Biochemist: What is the target here, and what are we putting against it? The target is an addiction module antidote protein from Stenotrophomonas, the antidote half of a toxin–antitoxin pair, though the chain shown may be only one domain of it. The binder is a nanobody, with residues in both chains numbered sequentially from the first one shown.
Target sequence: MSKLKTIPFDPADYLADDVAIATYLSEALAAGDAGHFQEALGTVARARGMGGVAEVSGLGRESLYKALRPGAHPRFDTVQRVLSALGVHLIVQAGKA
Starting binder sequence: QVQLQESGGGLVQAGGSLRLSCAGSGRISSFSAVAWFRQAPGKEREFVSSIYFRLGTSVYRDSVKGRFTIARDNAANAVYLQMNSLKPEDTAVYYCAALNLRTLYAYWGQGTQVTVSS

Predicted structure:
């Protein structure tokens, strides 16, 4: 019987700068699952500190937590505020699904 | 489910090179990414580099940028870490991990020792 070794890793060490954050979010978005991208946003925001993200985005802390909980469906303008607070932005390119 | 095995570690003089290999028993491209971490004695495990499979992009910690290169070989079901211009501070056990970036859990290899002598 094989032993499965899974250990959590700290996303703060993995998402240390703007390039790492943009790369992580771009991969989540490319998966084509909007829920995955919303979860990835939550992961990045928690790694950077929810209080700071709320302050920079102009969202209240309660609103930010609600938007980034698993399964939430935040409005697109909320998503853009969070992205700006994280120091990144979206670009639309021609491509295939 | 995947089992990972690292290889290619060893003793090398400062300025030298090593190529680490991370081979999987299961399909590693089904994960979001494969990453290399390292742990020196008495220190916490730290991130080194990762490669994302969907877009093919790579990320590096600042201290290894320009010296280390991560690449994948789908046919071999493996990921490689080419380490050039090695320094004594790169001495550590190097681990590869297949990452589930939604759950923030990883499947870890057993580790391979890299020792860089001055």
């Amino acid at each position: 019987m094989s032993k499965l070794k899974t250990i959590p890793f700290d996303p703060a060490d993995y998402l240390a700068d703007d390039v790492a954050i943009a790369t992580y979010l771009s991969e989540a978005l490319a998966a084509g699952d909007a829920g995955h991208f919303q979860e990835a946003l939550g992961t990045v925001a928690r790694a950077r500190g929810m209080g700071g993200v709320a302050e920079v985005s102009g969202l209240g802390r309660e609103s930010l937590y609600k938007a980034l909980r698993p399964g939430a469906h935040p409005r697109f303008d909320t998503v853009q505020r969070v992205l700006s607070a994280l120091g990144v932005h979206l670009i639309v390119q021609a491509g295939k699904a | 489910q995947v089992q990972l095995q690292e290889s290619g570690g060893g003793l090398v003089q400062a300025g030298g090179s090593l190529r680490l290999s991370c081979a999987g028993s299961g399909r590693i491209s089904s994960f979001s990414a494969v990453a290399w971490f390292r742990q020196a004695p008495g220190k916490e495990r730290e991130f080194v580099s990762s490669i994302y499979f969907r877009l093919g992009t790579s990320v590096y910690r600042d201290s290894v940028k320009g010296r280390f290169t991560i690449a994948r070989d789908n046919a071999a079901n493996a990921v490689y870490l080419q380490m050039n211009s090695l320094k004594p501070e790169d001495t550590a056990v190097y681990y590869c991990a297949a990452l589930n970036l939604r759950t923030l859990y990883a499947y870890w290899g057993q580790g391979t020792q890299v020792t860089v002598s001055s």
Where does the nanobody sit?

Structural biologist: On a patch made of the target's N-terminal loop, roughly L4 to F9, and the helices that follow. Two binder loops do most of the work. CDR2 lies over target residues Y14, A20, T23, Y24, S26, E27, A30 and A31. CDR3 runs along the loop, where binder L104 and A106 make backbone-to-backbone hydrogen bonds with target F9 and I7. Binder R102, also in CDR3, forms salt bridges with target D33 and E39. Everything we discuss is computed: no experiment tested any of these designs, and both the structures and the effects on binding are a model's predictions.

Biochemist: The first round makes two substitutions, R54Y in CDR2 and Y107W in CDR3. How does the pair fare?

Structural biologist: It is predicted to bind better than the start, so both changes enter the template. R54 lay against target A30 and A31. Y54 still does, and it adds a backbone hydrogen bond to E27 and a side-chain one to the backbone of A30. At 107, tyrosine touched L4 and T6, while tryptophan keeps only L4. An aromatic ring with a hydroxyl probably suits this alanine surface, but the round can't divide the credit.

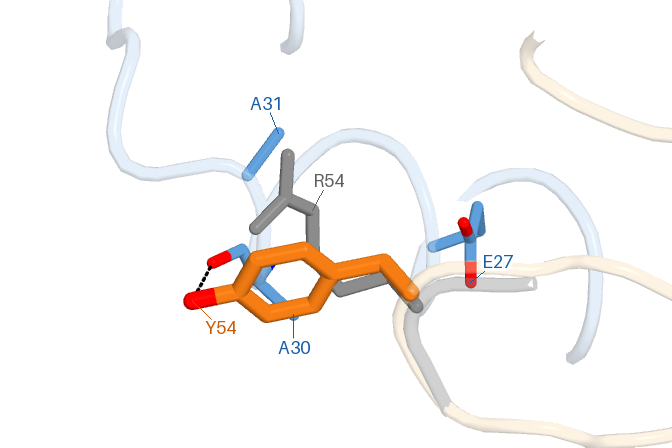
Close-up of R54Y, with target residues E27, A30 and A31. Throughout, dashed lines are the polar contacts of just the one model drawn; the text counts only contacts that most of the models share.

Biochemist: Next, still in CDR2, is Y52F, which removes a single hydroxyl. What happens?

Structural biologist: The model expects weaker binding, so Y52 stays. In this template Y52 packs against target T23, Y24 and E27; F52 keeps T23 and E27 and trades Y24 for Y14. No hydrogen bond from Y52 is seen in this template, so the contacts don't really explain the loss.

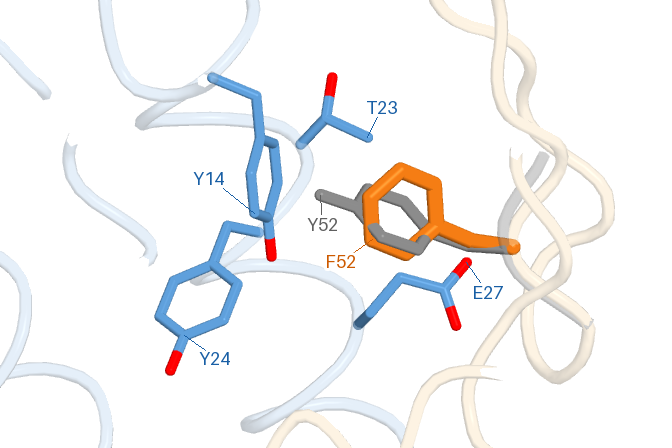
Close-up of Y52F, with target residues Y14, T23, Y24 and E27.

Biochemist: Then R102G in CDR3, which swaps a long, charged side chain for none at all.

Structural biologist: Predicted binding is about the same, and the template is unchanged. R102 had salt bridges to target D33 and E39 and packed on H36. G102 gives all that up, but its backbone now hydrogen-bonds to Y24 and T43. Those new bonds may offset the lost charge pairs.

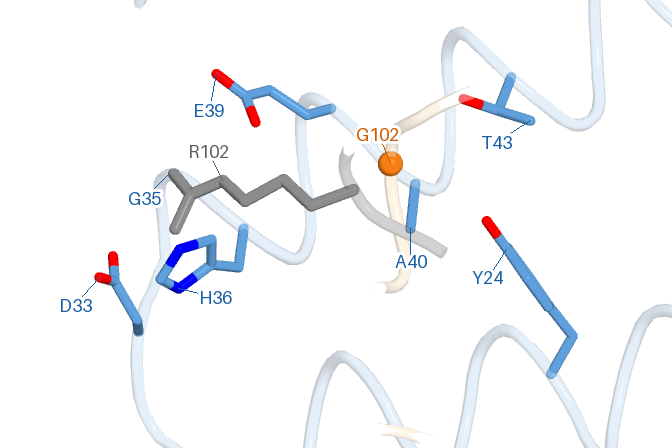
Close-up of R102G, with target residues Y24, D33, G35, H36, E39, A40 and T43.

Biochemist: The following round is L99F, early in CDR3: one hydrophobic side chain for a larger, aromatic one.

Structural biologist: This one is predicted to bind more tightly, and F99 joins the template. L99 packed on target F9 alone, whereas F99 reaches both F9 and Y14. The bigger ring plausibly covers more of that aromatic pair. Nearby, binder F37 gains contact with F9, while L101 leaves F9 for E27 and A28.

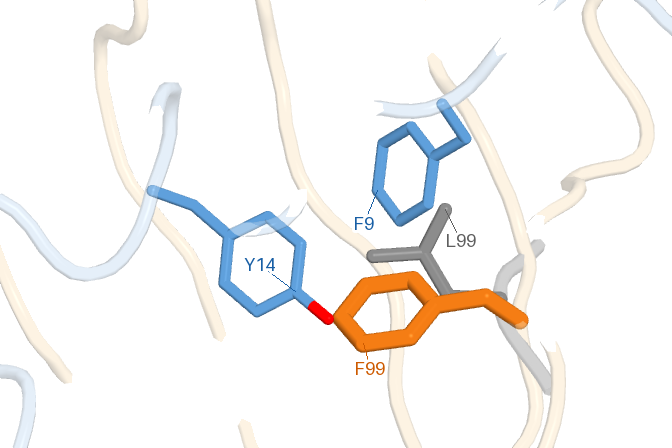
Close-up of L99F, with target residues F9 and Y14.

Biochemist: With F99 in place, Y105Q comes next, further along CDR3. Does a smaller, polar side chain do as well there?

Structural biologist: No, it is predicted to bind worse, and Y105 remains. The tyrosine makes only light contact with target T6, I7 and F9, but Q105 has no lasting contact at all. A backbone hydrogen bond between binder W108 and target K5 goes too. Losing the ring's modest coverage may be the cost.

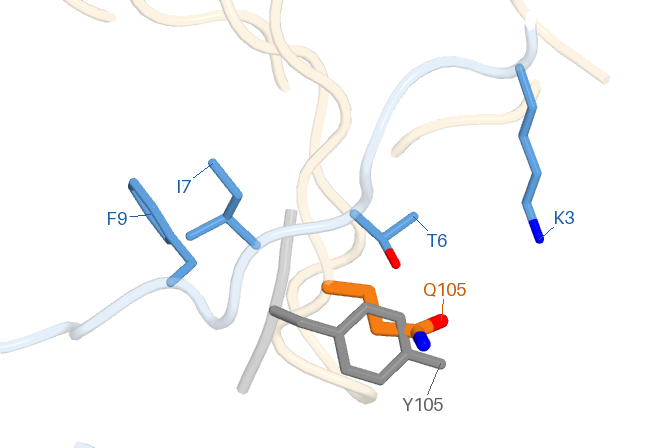
Close-up of Y105Q, with target residues K3, T6, I7 and F9.

Biochemist: Now Y105E plus W107Y, two substitutions on the same stretch of CDR3.

Structural biologist: The pair is predicted to bind more weakly, so neither is kept. E105 grazes only target T6, where Y105 also reached I7 and F9. Y107 still packs on T6, just as W107 does in this template. A charged side chain may be a poor match for the nonpolar I7 and F9, but the two changes can't be separated here.

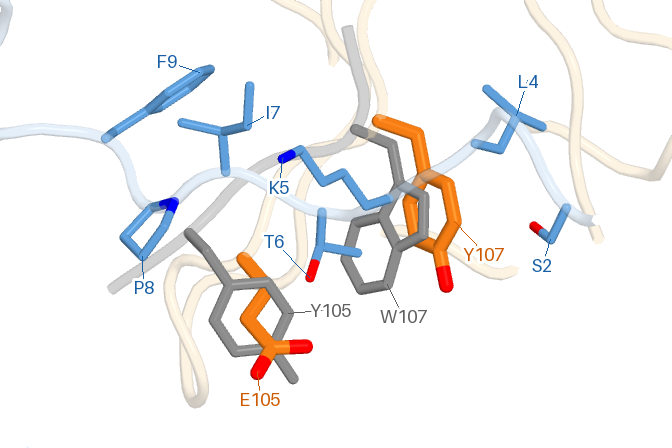
Close-up of Y105E and W107Y, with target residues S2, L4, K5, T6, I7, P8 and F9.

Biochemist: The next round is Y54R alone, which puts the starting residue back at 54.

Structural biologist: Binding is predicted to be worse, and Y54 holds its place. This isolates part of the first round: tyrosine is favored over arginine here. Yet the listed contacts hardly differ, since both residues pack on target A30 and A31 and both make the backbone hydrogen bond to E27. Perhaps a charged side chain is simply less at home against two alanines.

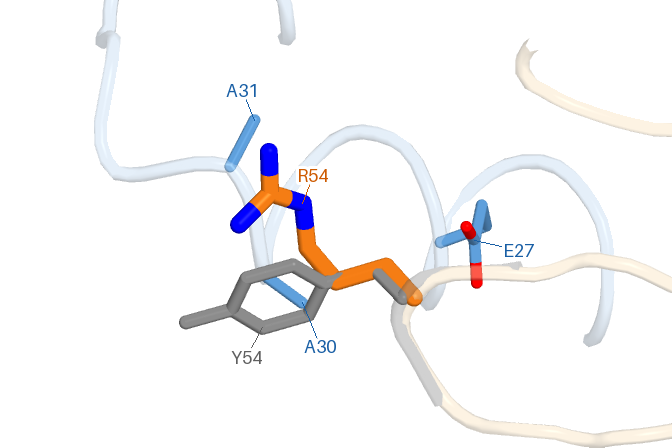
Close-up of Y54R, with target residues E27, A30 and A31.

Biochemist: Then three CDR3 substitutions arrive together: F99L, L104F and Y105Q. That returns 99 to leucine and brings Q105 back in new company.

Structural biologist: The trio is predicted to bind better, and all three enter the template. L104 packed on target P11; F104 covers F9, P11, Y14, Y24 and T43, and keeps the backbone pairing with F9. L99 still touches F9 and Y14. Q105 now hydrogen-bonds to T6 and packs on T6 and P8, unlike in its solo round. The broad reach of F104 is the most visible gain, though no single change can claim the result.

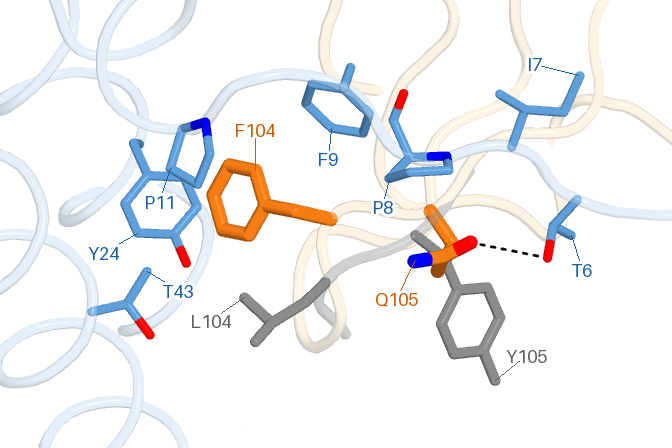
Close-up of L104F and Y105Q, with target residues T6, I7, P8, F9, P11, Y24 and T43.

Biochemist: On that new template, the next round is L55H in CDR2 plus F104L in CDR3.

Structural biologist: Predicted binding is far worse, and the template stands. L55 packed on target S26, E27 and A30, with a backbone hydrogen bond to E27; H55 contacts only E27. L104 loses Y14 and Y24. Both swaps shrink the nonpolar contact, which may be why the pair does badly, but we can't say which matters more.

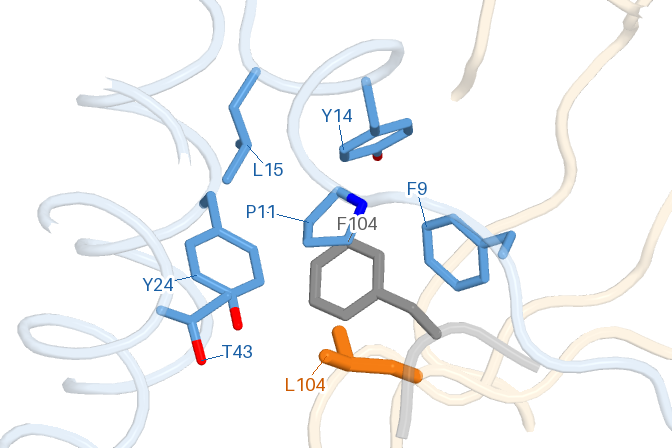
Close-up of F104L, with target residues F9, P11, Y14, L15, Y24 and T43.

Biochemist: Y54R returns, this time with L101M in CDR3.

Structural biologist: Again the prediction is much weaker binding, and both are dropped. R54 still packs on target A30 and A31 but loses the hydrogen bonds to E27 and the A30 backbone. M101 matches L101 contact for contact, on F9, Y14 and Y24. That points toward position 54 without proving it.

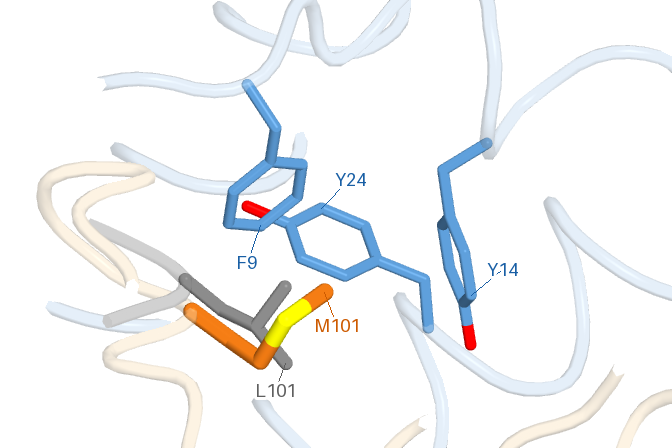
Close-up of L101M, with target residues F9, Y14 and Y24.

Biochemist: What about Y54F plus L99F? One drops a hydroxyl, the other brings back a phenylalanine the template once carried.

Structural biologist: This pair is predicted to bind far worse, so Y54 and L99 stay. F54 keeps its packing on target A30 and A31 and its backbone bond to E27, but without a hydroxyl it cannot make the side-chain hydrogen bond to A30. F99 touches F9 and no longer Y14. Either change could contribute.

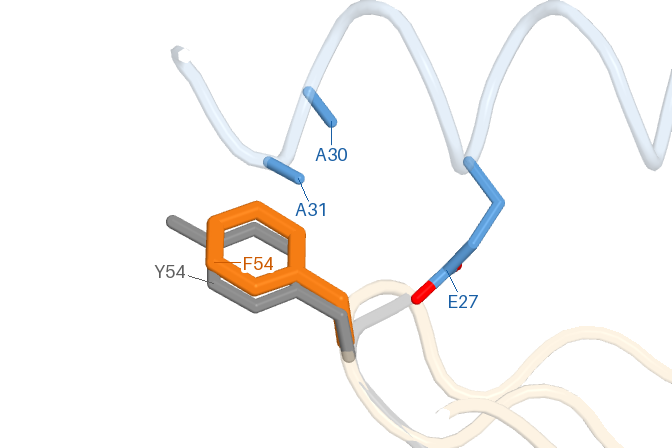
Close-up of Y54F, with target residues E27, A30 and A31.

Biochemist: Next come three at once: Y52W, Y54R and F104K.

Structural biologist: The model expects far weaker binding, and none is adopted. It also doesn't settle on a reliable arrangement for this design, so there are no new contacts to interpret. What is at stake is clear from the template: Y52 hydrogen-bonds to target Y14, Y54 to the A30 backbone, and F104 covers five residues.

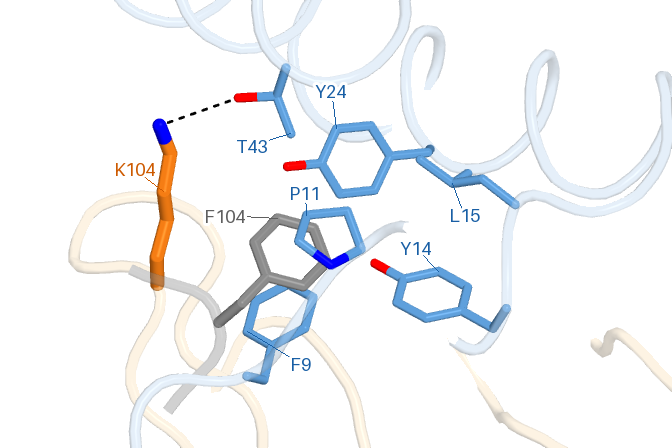
Close-up of F104K, with target residues F9, P11, Y14, L15, Y24 and T43.

Biochemist: Another triple follows: S32Q in CDR1, S50V in CDR2 and F104L in CDR3.

Structural biologist: It is predicted to bind worse, and the template is kept. Position 32 only grazes target E27 with either residue. S50 hydrogen-bonds to Y14, which valine's side chain cannot do, and V50 ends up without a stable contact. L104 again loses Y14 and Y24. The last two are the likelier sources of the loss, though they remain tangled together.

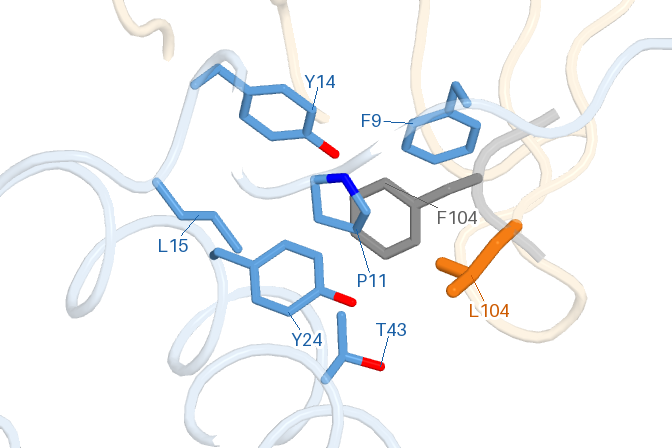
Close-up of F104L, with target residues F9, P11, Y14, L15, Y24 and T43.

Biochemist: Now F104M plus A106W, both in CDR3.

Structural biologist: Predicted binding is far worse, and both are rejected. F104 and A106 each hold a backbone-to-backbone hydrogen bond, to target F9 and I7, and both bonds disappear. M104 packs only on Y24 and T43, while W106 moves onto Y14. The much bulkier tryptophan may disturb the strand's fit, but methionine could share the blame.

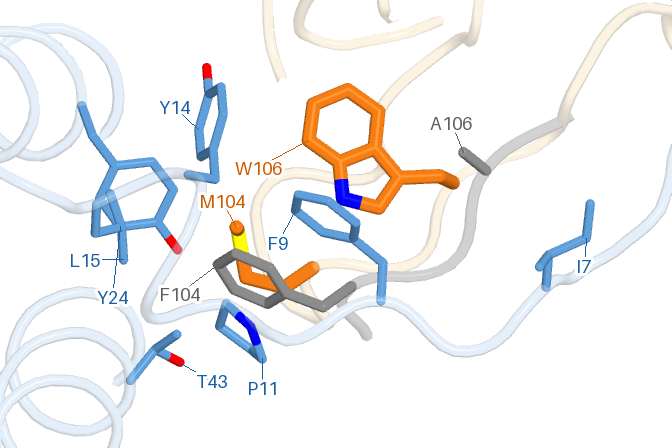
Close-up of F104M and A106W, with target residues I7, F9, P11, Y14, L15, Y24 and T43.

Biochemist: Back in CDR2, the next round combines Y52F with F53L.

Structural biologist: The pair is predicted to bind much more weakly, so Y52 and F53 remain. F52 packs on the same target residues as Y52, namely Y14, T23, Y24 and E27, but the hydrogen bond to Y14 is gone, as expected without a hydroxyl. Position 53 only brushes E27 either way.

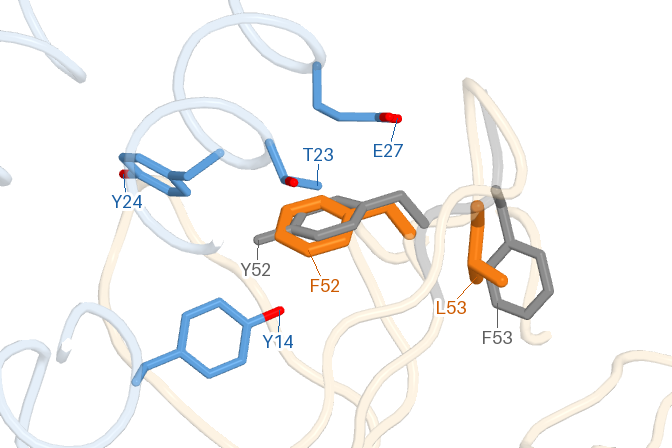
Close-up of Y52F and F53L, with target residues Y14, T23, Y24 and E27.

Biochemist: Then three CDR3 substitutions: R102K, F104K and W107Y.

Structural biologist: Far worse binding is predicted, and the template doesn't move. K102 keeps target H36 but loses the salt bridge to E39. K104 hydrogen-bonds to T43 but gives up the packing on F9, P11, Y14 and Y24, and sits near the like-charged R46. Y107 retains T6 and loses L4. A lysine facing a nonpolar pocket and another positive charge is a plausible problem, but it isn't isolated.

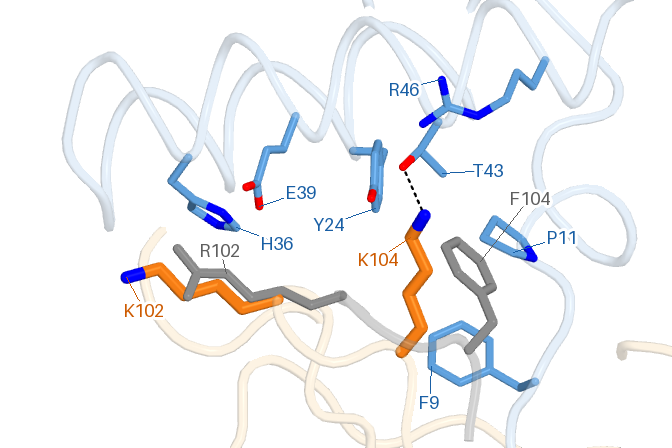
Close-up of R102K and F104K, with target residues F9, P11, Y24, H36, E39, T43 and R46.

Biochemist: And Y54R with F104K?

Structural biologist: That is also predicted to bind far worse, and neither is carried forward. R54 loses its hydrogen bonds to target E27 and A30. K104 keeps the backbone pairing with F9 but packs only on P11 and T43, again near R46. Both positions trade an aromatic ring for a positive charge, which probably suits neither spot.

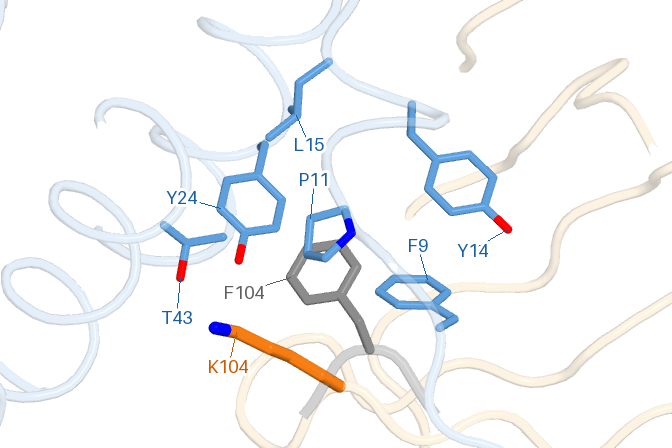
Close-up of F104K, with target residues F9, P11, Y14, L15, Y24 and T43.

Biochemist: The next substitution is L101V, a slight trim in the middle of CDR3.

Structural biologist: Predicted binding is essentially unchanged, and L101 is retained. V101 keeps target Y14, Y24 and the backbone hydrogen bond to Y24, losing only F9. The smaller side chain seems to cover enough.

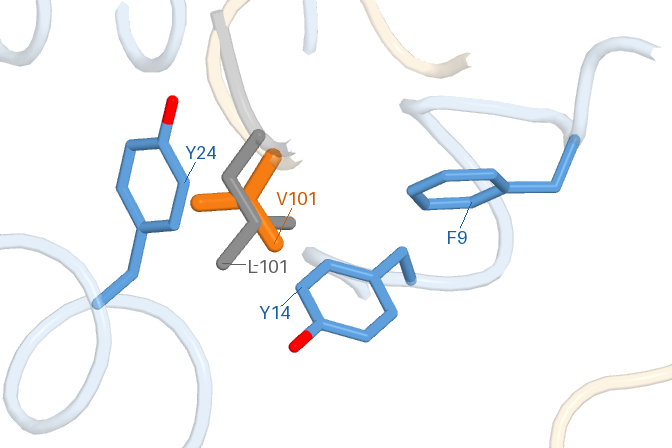
Close-up of L101V, with target residues F9, Y14 and Y24.

Biochemist: So which design stands at the end?

Structural biologist: The template formed by the F99L, L104F and Y105Q round. Compared with the start it carries R54Y, L104F, Y105Q and Y107W, with leucine back at 99, and it is predicted to bind far better.
Final binder sequence: QVQLQESGGGLVQAGGSLRLSCAGSGRISSFSAVAWFRQAPGKEREFVSSIYFYLGTSVYRDSVKGRFTIARDNAANAVYLQMNSLKPEDTAVYYCAALNLRTFQAWWGQGTQVTVSS

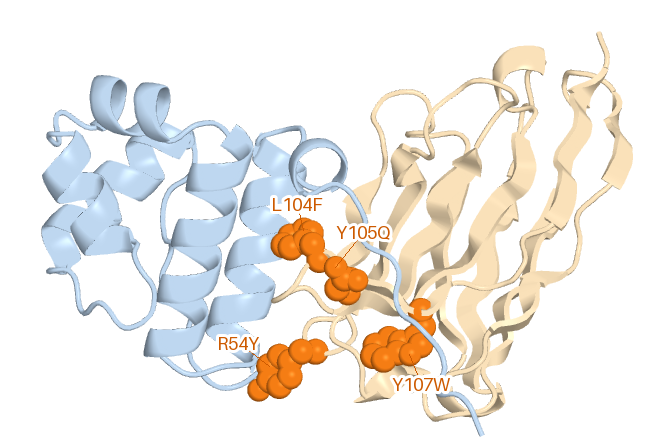
The whole final complex, with the target in pale blue, the binder in pale orange and the side chains that differ from the start as orange spheres.

Biochemist: What does this target want from a binder, then?

Structural biologist: The predictions favor aromatic side chains that can also hydrogen-bond in CDR2. At 54, tyrosine suits target A30 and A31; arginine is predicted to be worse even alone, and phenylalanine did badly in a pair. At 52, tyrosine is preferred, since losing its hydroxyl is predicted to hurt alone and in company. Serine at 50 and leucine at 55 look worth keeping, on evidence from combined changes only.

In CDR3, 104 seems to want a large aromatic over target F9, P11, Y14 and Y24. Leucine, methionine and lysine all accompany losses there, though always alongside other changes. Position 101 accepts leucine or valine. Position 99 takes leucine or phenylalanine, depending on its neighbors, and 105 is just as dependent: glutamine is predicted to hurt in one template, yet belongs to the best design. Keep 106 small and 107 as tryptophan, both tentatively.

Biochemist: And what should be avoided?

Structural biologist: Chiefly, positive charge at 54 and, with less certainty, at 104, where R46 is close. Nor should a salt bridge be assumed to pay: removing R102 made little predicted difference in an early template. Protect the backbone pairing with target I7 and F9 as well; the one design that lost both bonds is predicted to bind far worse.